# Mutating a minibinder against a filamentous hemagglutinin domain protein

The target was a filamentous hemagglutinin N-terminal domain-containing protein from Gammaproteobacteria.

Target sequence: MVRPDSQRGKRTSSKAGREGRFVLAASSTLMFAIASINAAMAAPTDAQFNPNEIKISQQGKTTLIDQSTQRAIINWKGFDVSADEAVRFNQPGVTSSTLNRVTAGQESVIAGRISAPGQVIIYNSNGVVFSGSAKVDVGSLITTTANISDEHFRQGKLIF

Starting minibinder sequence: EIDLQLIDAEPTDLGGRRAWRLRYEFRDDDDRPNRADTIFIRRPDGKIFHVELITDEKRADAEFAEIQ

A model of the two together, with the target as the first chain:
Amino acid sequence: MVRPDSQRGKRTSSKAGREGRFVLAASSTLMFAIASINAAMAAPTDAQFNPNEIKISQQGKTTLIDQSTQRAIINWKGFDVSADEAVRFNQPGVTSSTLNRVTAGQESVIAGRISAPGQVIIYNSNGVVFSGSAKVDVGSLITTTANISDEHFRQGKLIF
Amino acid sequence: EIDLQLIDAEPTDLGGRRAWRLRYEFRDDDDRPNRADTIFIRRPDGKIFHVELITDEKRADAEFAEIQ
């Protein structure tokens, strides 16, 4: 959610418990869309990554992303998280960062949980939307429609 | 439910580019203060891009300073 209309202050919050530094409930504009598509797999799809840095597994409705390096990049075809799904980034520590670059031709819809001890960056040129059921338990979250190069990200430079 | 409260909206400069920084605050489910900063960046071709930074209140200005 990146539009100035967010200044209208009509965000819904999630009621689920929290363990990170903050919990953010995003816009509720997509709650009905979640009900419409919950029969389809909405989990993040078609991940491309360096297997020396990232291992991805599925436990029930949770996508587990085990990251062994301080910074890692995952290129996704799609990055949607349904209300009953979760994506857990197991990073080395609170200063770690994961760049998630999404190439789908549509926005990413986050209705479920995202968790990480450190920073999660989600790039989608079509935008990232959080529904009212979304739960975000991370040290820091960046969402962006502006890309960042692999080189700058790996150097720790957030140049958009 | 999270209620975003606008703190301010100010022009800023990111890497030599015109930008606007809208700073919001909110309380998480544990009643801890957090920031949501929305940054709109206008490229020379007139396109507008945006970056949202969401983190606890104490980290927000330091993390914003890292964005270019």

All structures and outcomes were computed rather than measured, with each effect judged by comparing predicted interfaces.

## The binder's sheet and its flanks

The first variant combined R17→L and D28→P in the binder's second strand. R17 had hydrogen-bonded to the backbone of target F160, and D28 had rested against target V23. The predicted affinity trailed far behind that of the starting design, which remained the incumbent, or best design so far. No reliable binding arrangement emerged. Proline lacks a backbone NH and may have disturbed the strand, although its effect could not be separated from that of the leucine.

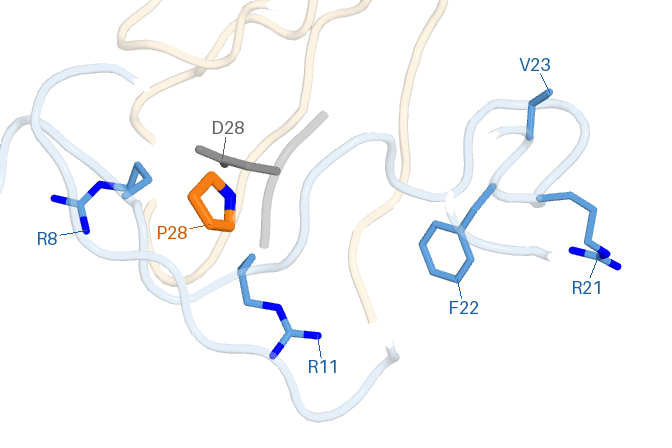
D28→P near target R21, F22 and V23, with the old side chain gray, the new one orange and target residues blue. These views use one predicted model apiece and draw its polar contacts as dashes; only those that persist from model to model count as bonds in the text.

H50→N and L53→Y altered the fourth strand, where H50 had lain against target T145 and hydrogen-bonded to it and T144, while L53 had touched target I142. With these mutations, binding was expected to weaken greatly. The binder could not be placed with confidence. One possibility was that tyrosine was too bulky for the space beside target I142.

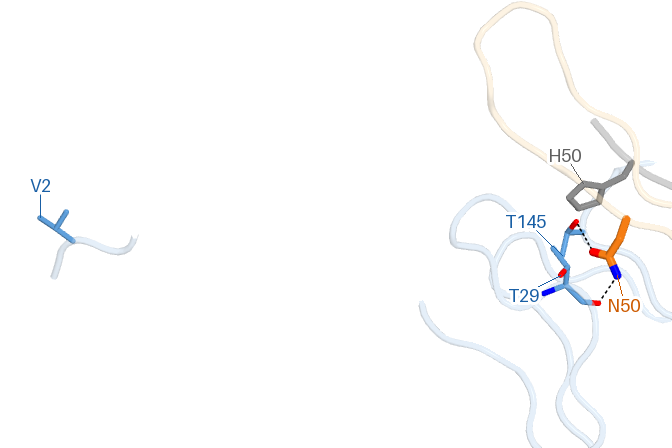
H50→N beside target V2, T29 and T145.

Next came F26→Y and E63→N. F26 had packed against target L24, and E63, in the binder's helix, had hydrogen-bonded to target S140. In this mutant, predicted binding was diminished. The binder adopted a different pose, in which Y26 had no lasting partner and N63 only grazed target S140. Either the added hydroxyl or the shorter reach of asparagine might have been responsible.

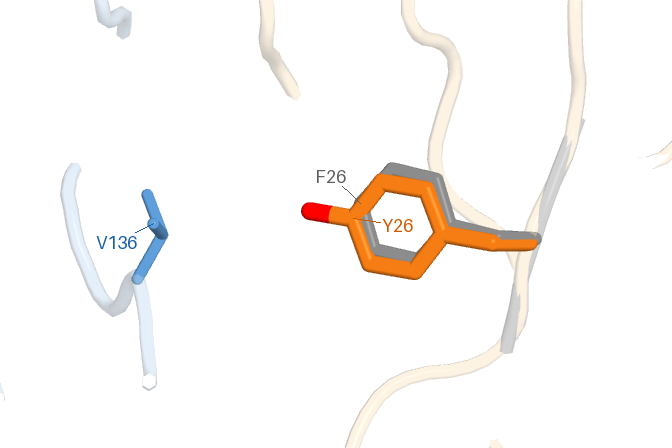
F26→Y near target V136, with the old binder superimposed on the new pose.

I2→L and V51→P replaced residues that had touched target L24 and target T144 and F160, respectively. The modelled affinity fell far short of the incumbent's, and no dependable complex was found. The proline was the likelier cause, since it lay between two residues whose backbones paired with the target and could have distorted both.

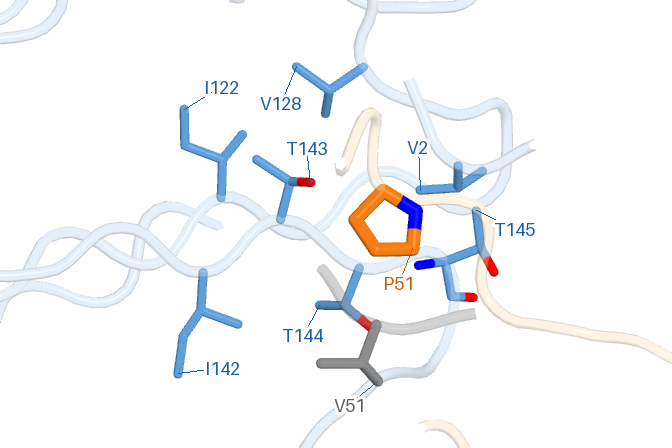
V51→P near target I142, T143, T144 and T145, with the variant superimposed on the earlier design's pose.

Another variant joined E52→L with I67→K. E52 had paired backbone to backbone with target T143, and I67 had nestled against target L158 and F160. When both were applied, association was predicted to weaken sharply. The pose was uncertain. Placing a charged lysine against two nonpolar side chains was a plausible cost, though the leucine may also have contributed.

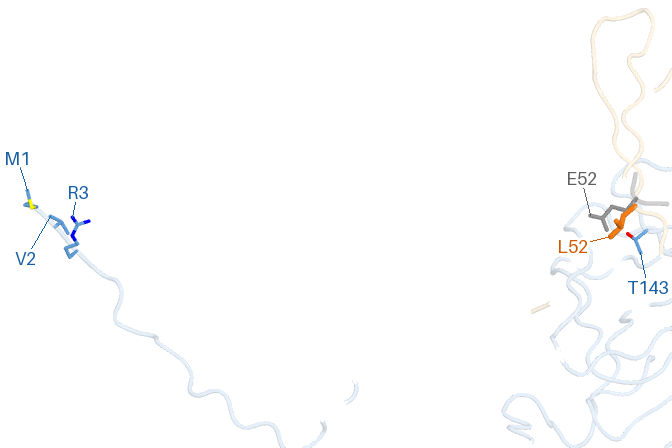
E52→L beside target M1, V2, R3 and T143.

R17→M changed the arginine that bonded to the backbone of target F160, and F40→E changed a third-strand residue with no regular target partner. The mutant's computed binding was greatly diminished. Neither new residue engaged the target consistently, the binder shifted, and H50 lost its packing against target T145. Glutamate may have destabilized the binder's own fold, affecting the interface indirectly.

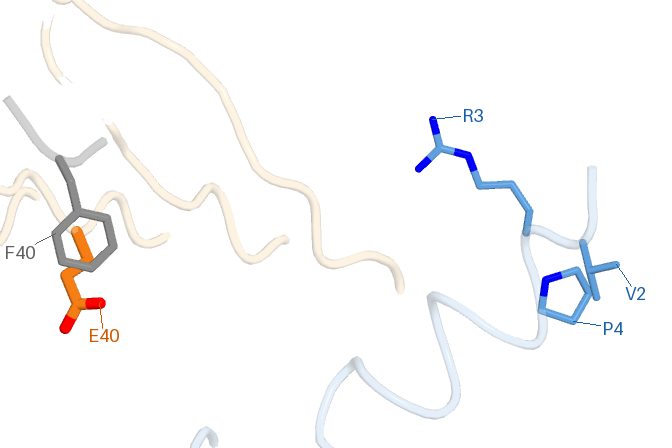
F40→E with target V2, R3 and P4.

I2→A was paired with I54→K. I2 had touched target L24, while I54 had contacted target F22 and L141 and paired with the latter's backbone. The predicted affinity lay far below that of the incumbent, still the starting design. No trustworthy pose was available, but lysine probably suited this nonpolar patch less well than isoleucine, which also favors strand structure.

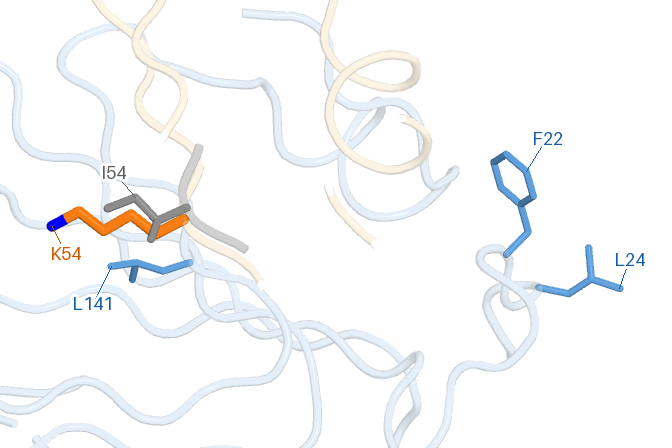
I54→K beside target F22, L24 and L141.

## The loops and the middle of the fourth strand

E1→G and E52→D replaced two glutamates. E1 had touched target T12 and paired with the backbone of target S13, while E52 had paired with that of target T143. With these mutations, binding was expected to strengthen, and the variant became the incumbent. In a shifted pose, G1 made no persistent contact, whereas D52 kept its backbone pairing and added a side-chain hydrogen bond to target T143. The shorter acid may have been better placed to meet the threonine, although neither mutation was tested alone.

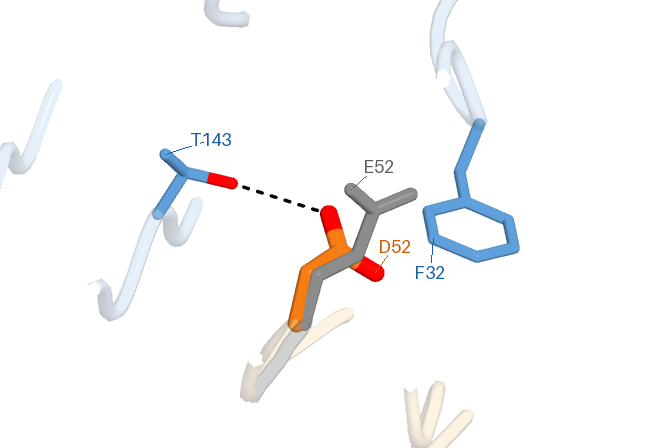
E52→D near target F32 and T143, with the old binder superimposed on the new pose.

I2→P, D29→E and V51→I were then introduced together. In the incumbent, I2 had brushed target L24, D29 had touched target A25, and V51 had met target T144 and F160. Predicted binding was enhanced, and all three were carried forward. The pose moved, leaving P2 without a steady partner and I51 with the same neighbors as the valine. E29 lay against target V23 and A25 and formed a salt bridge with target K135. Both the longer reach of glutamate and the extra nonpolar bulk of isoleucine could have helped.

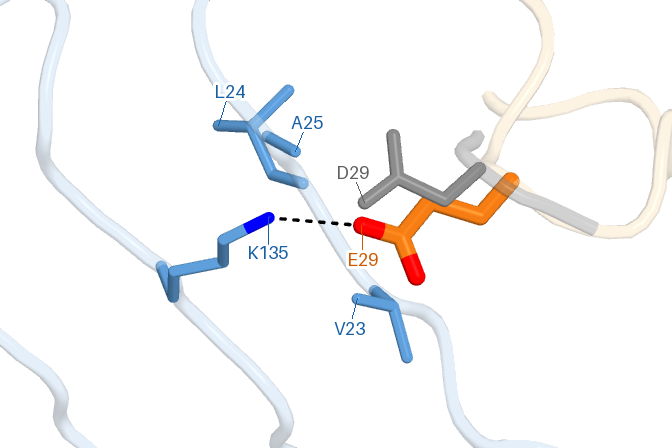
D29→E beside target V23, L24, A25 and K135.

The next variant carried D30→S and L53→N. D30 had formed a salt bridge with target R18, and L53 had rested on target I142. The computed affinity trailed the incumbent's by a wide margin. S30 merely skimmed target S14, while N53 still touched target I142 and bonded to the backbone of target L141. As the binder shifted, F26 and E29 lost their packing along target V23 to A25. The new hydrogen bond apparently could not repay the loss of a charge pair and a nonpolar side chain.

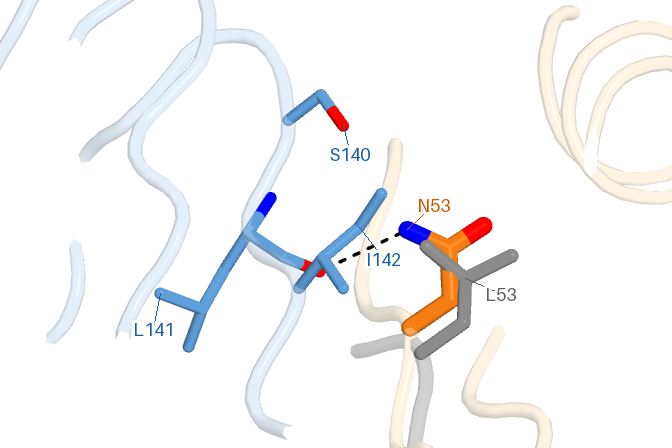
L53→N beside target S140, L141 and I142.

D52→E was combined with I67→T and Q68→E. D52 had bonded to target T143 and I67 had touched target L158 and F160, while Q68 had paired with both their backbones and leaned on target I159. With these applied, binding was predicted to weaken severely, and no credible pose remained. Because the starting design had docked with E52, the tail mutations probably contributed, perhaps through the smaller, more polar threonine.

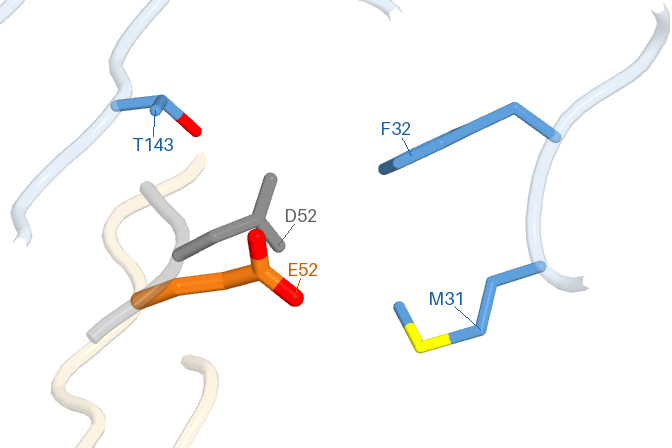
D52→E near target M31, F32 and T143, with the variant superimposed on the earlier design's pose.

F26→T and D28→W both lay in the second strand. F26 had contacted target L24, and D28 had only brushed target R21, F22 and V23. The mutant's modelled binding was much diminished. T26 made no stable contact, and W28 grazed target V136 and V138. In the shifted pose, E29 lost its packing and its salt bridge to target K135, suggesting that the relocated aromatic bulk had displaced the adjoining loop.

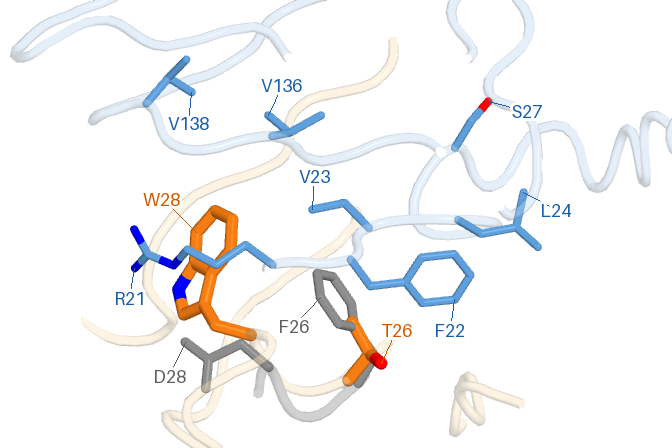
F26→T and D28→W near target V23, L24, V136 and V138.

## Around target F160 and S140

D3→E changed a residue with no consistent target contact, and R17→N replaced the hydrogen-bond donor to the backbone of target F160. The predicted affinity roughly equalled that of the incumbent, which was retained. Neither new residue held a contact, but binder R43 took over the bond to target F160, and binder R59 gained packing against target G139. R17 therefore appeared replaceable, at least when another donor could stand in.

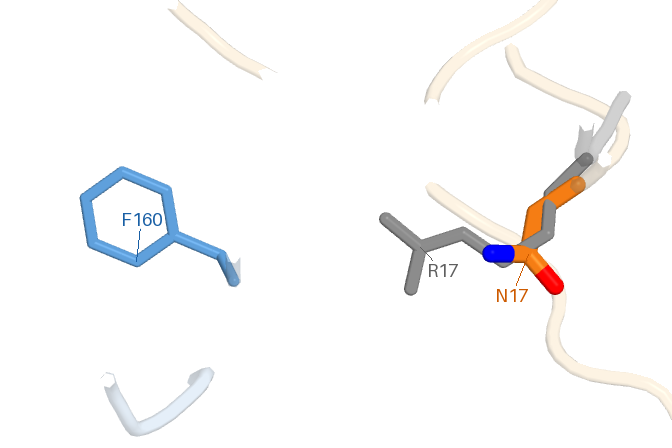
R17→N beside target F160.

N34→L and L53→W altered residues that had touched target F22 and I142, respectively. With this pair, binding was expected to weaken greatly. Both contacts survived, and W53 also reached target L158 and hydrogen-bonded to target S140. Elsewhere, binder P2 and I54 gained contacts with target T29 and L24. However, D52 lost its side-chain bond to target T143, I54 its packing on target L141, and E29 its contact with target A25. The large indole may have gained its contacts at the expense of the strand's overall fit.

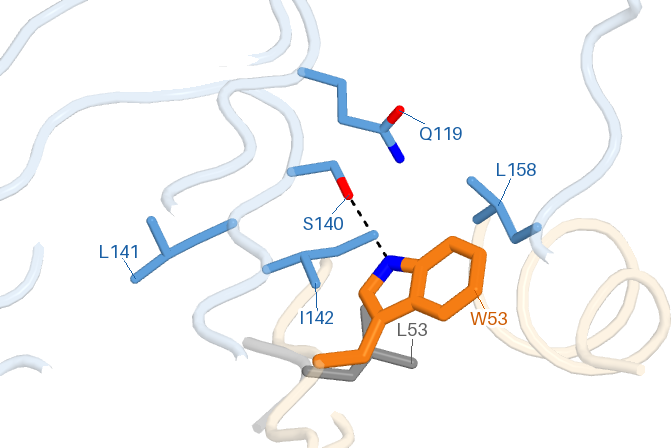
L53→W among target S140, L141, I142 and L158.

R59→E was tried with Q68→K. R59 had bonded to the backbones of target G20 and G139, and Q68 had lain along target L158 to F160. Predicted binding of the mutant was sharply diminished. K68 preserved the glutamine's contacts, but E59 had no steady partner, and the shifted binder lost the contact between E29 and target A25. Position 59 seemed the likelier cause, since a carboxylate cannot donate hydrogen bonds to backbone carbonyls as arginine does.

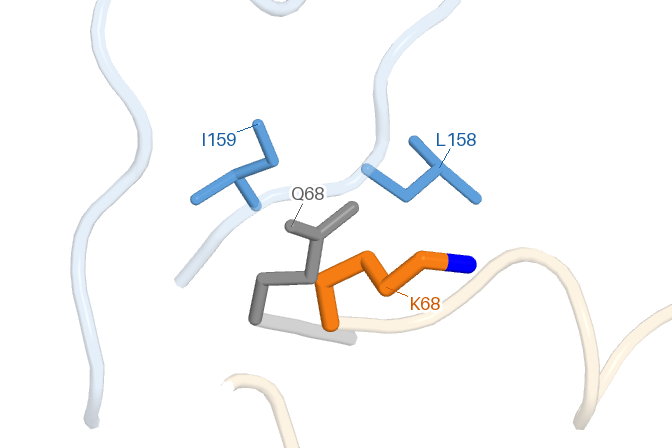
Q68→K beside target L158 and I159.

## The start of the fourth strand

D28→W was next combined with H50→E. D28 had lightly touched target R21 to V23, while H50 had packed against target T145 and paired with its backbone. The computed affinity trailed the incumbent's. E50 kept the pairing and added a backbone bond to target T144, and W28 settled against target V136. The pose shifted, and F26 and E29 lost their packing along target V23 to A25. Either the bulk at 28 or the negative charge at 50 could have been unfavorable.

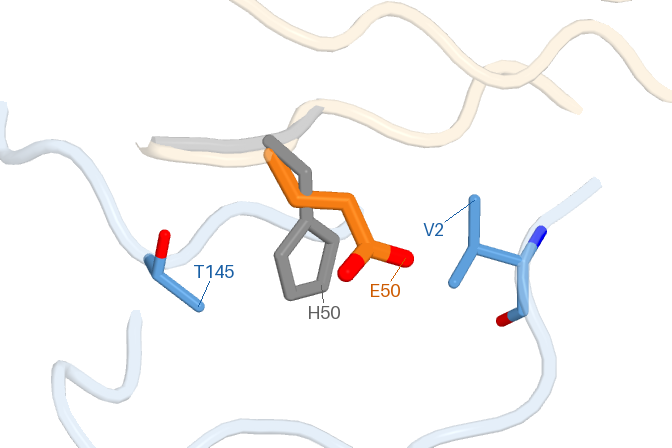
H50→E near target V2 and T145, with the old binder superimposed on the new pose.

L14→I, at a first-strand position without regular target contact, accompanied H50→R, opposite target T145. When these were applied, binding was predicted to strengthen, and both entered the incumbent. I14 remained unengaged, and R50 kept the backbone bonds to target T145 without the histidine's packing. The pose shifted, and binder F26, E29 and I51 lost packing against target L24, A25 and T144, respectively. The contacts did not explain the gain.

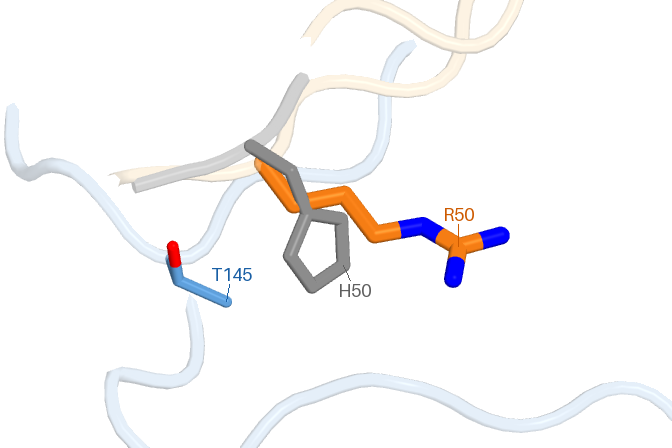
H50→R beside target T145.

F49→D was made alone, replacing a ring that had rested against target T145 and A146. The mutant's predicted binding was enhanced, and it became the incumbent. In an adjusted pose, D49 still touched target A146 and now hydrogen-bonded to target T145. Here the gain belonged to a single mutation, probably because a carboxylate complemented the polar threonine better than a phenyl ring did.

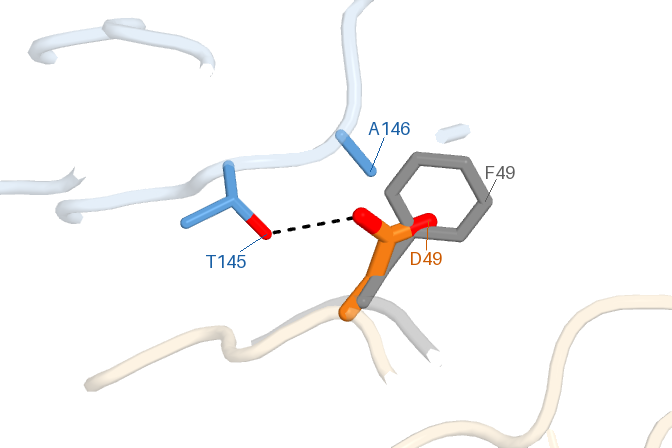
F49→D beside target T145 and A146.

## The interface as a whole

The best design overall carried E1→G, I2→P, L14→I, D29→E, F49→D, H50→R, V51→I and E52→D. Its interface was modelled with confidence, and its predicted binding far exceeded that of the starting design.

Final sequence: GPDLQLIDAEPTDIGGRRAWRLRYEFRDEDDRPNRADTIFIRRPDGKIDRIDLITDEKRADAEFAEIQ

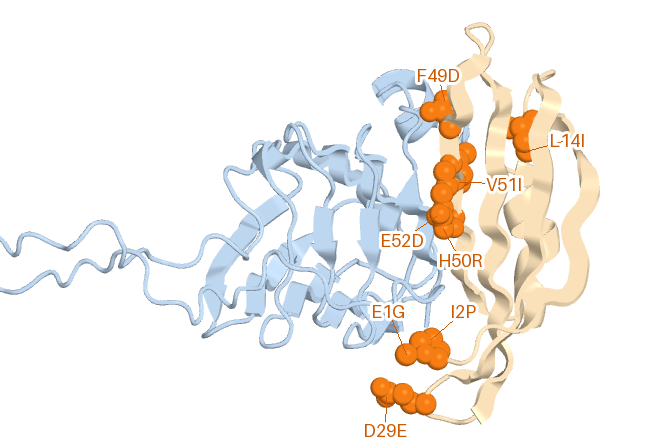
The final complex, with the target pale blue, the binder pale orange and side chains that differ from the start as orange spheres.

The predictions favored a binder whose fourth strand paired with target L141 to T145 through the backbones of positions 50, 52 and 54. Medium-sized aliphatic side chains suited the nonpolar sites, with binder I51 against target F160, L53 against target I142 and I54 against target L141. Short hydrogen-bond acceptors suited the threonines, with D49 meeting target T145 and D52 meeting target T143, although only the former was isolated. Arginine was accepted at 50 for no evident structural reason.

Around this strand, the favored design placed E29 beside target K135, the donors T55 and R59 at the backbone of target G139, and E63 at target S140. Its tail set nonpolar I67 on target F160 and paired the Q68 backbone with target L158 and F160. The original contacts of binder positions 1 and 2 appeared dispensable.

The predictions argued against proline at binder positions 28 and 51, tryptophan at 28, aromatic or polar replacements for L53, charged or polar replacements for I54 and I67, and glutamate at 40 or 59. Each was tested alongside other mutations, so these cautions remained inferences.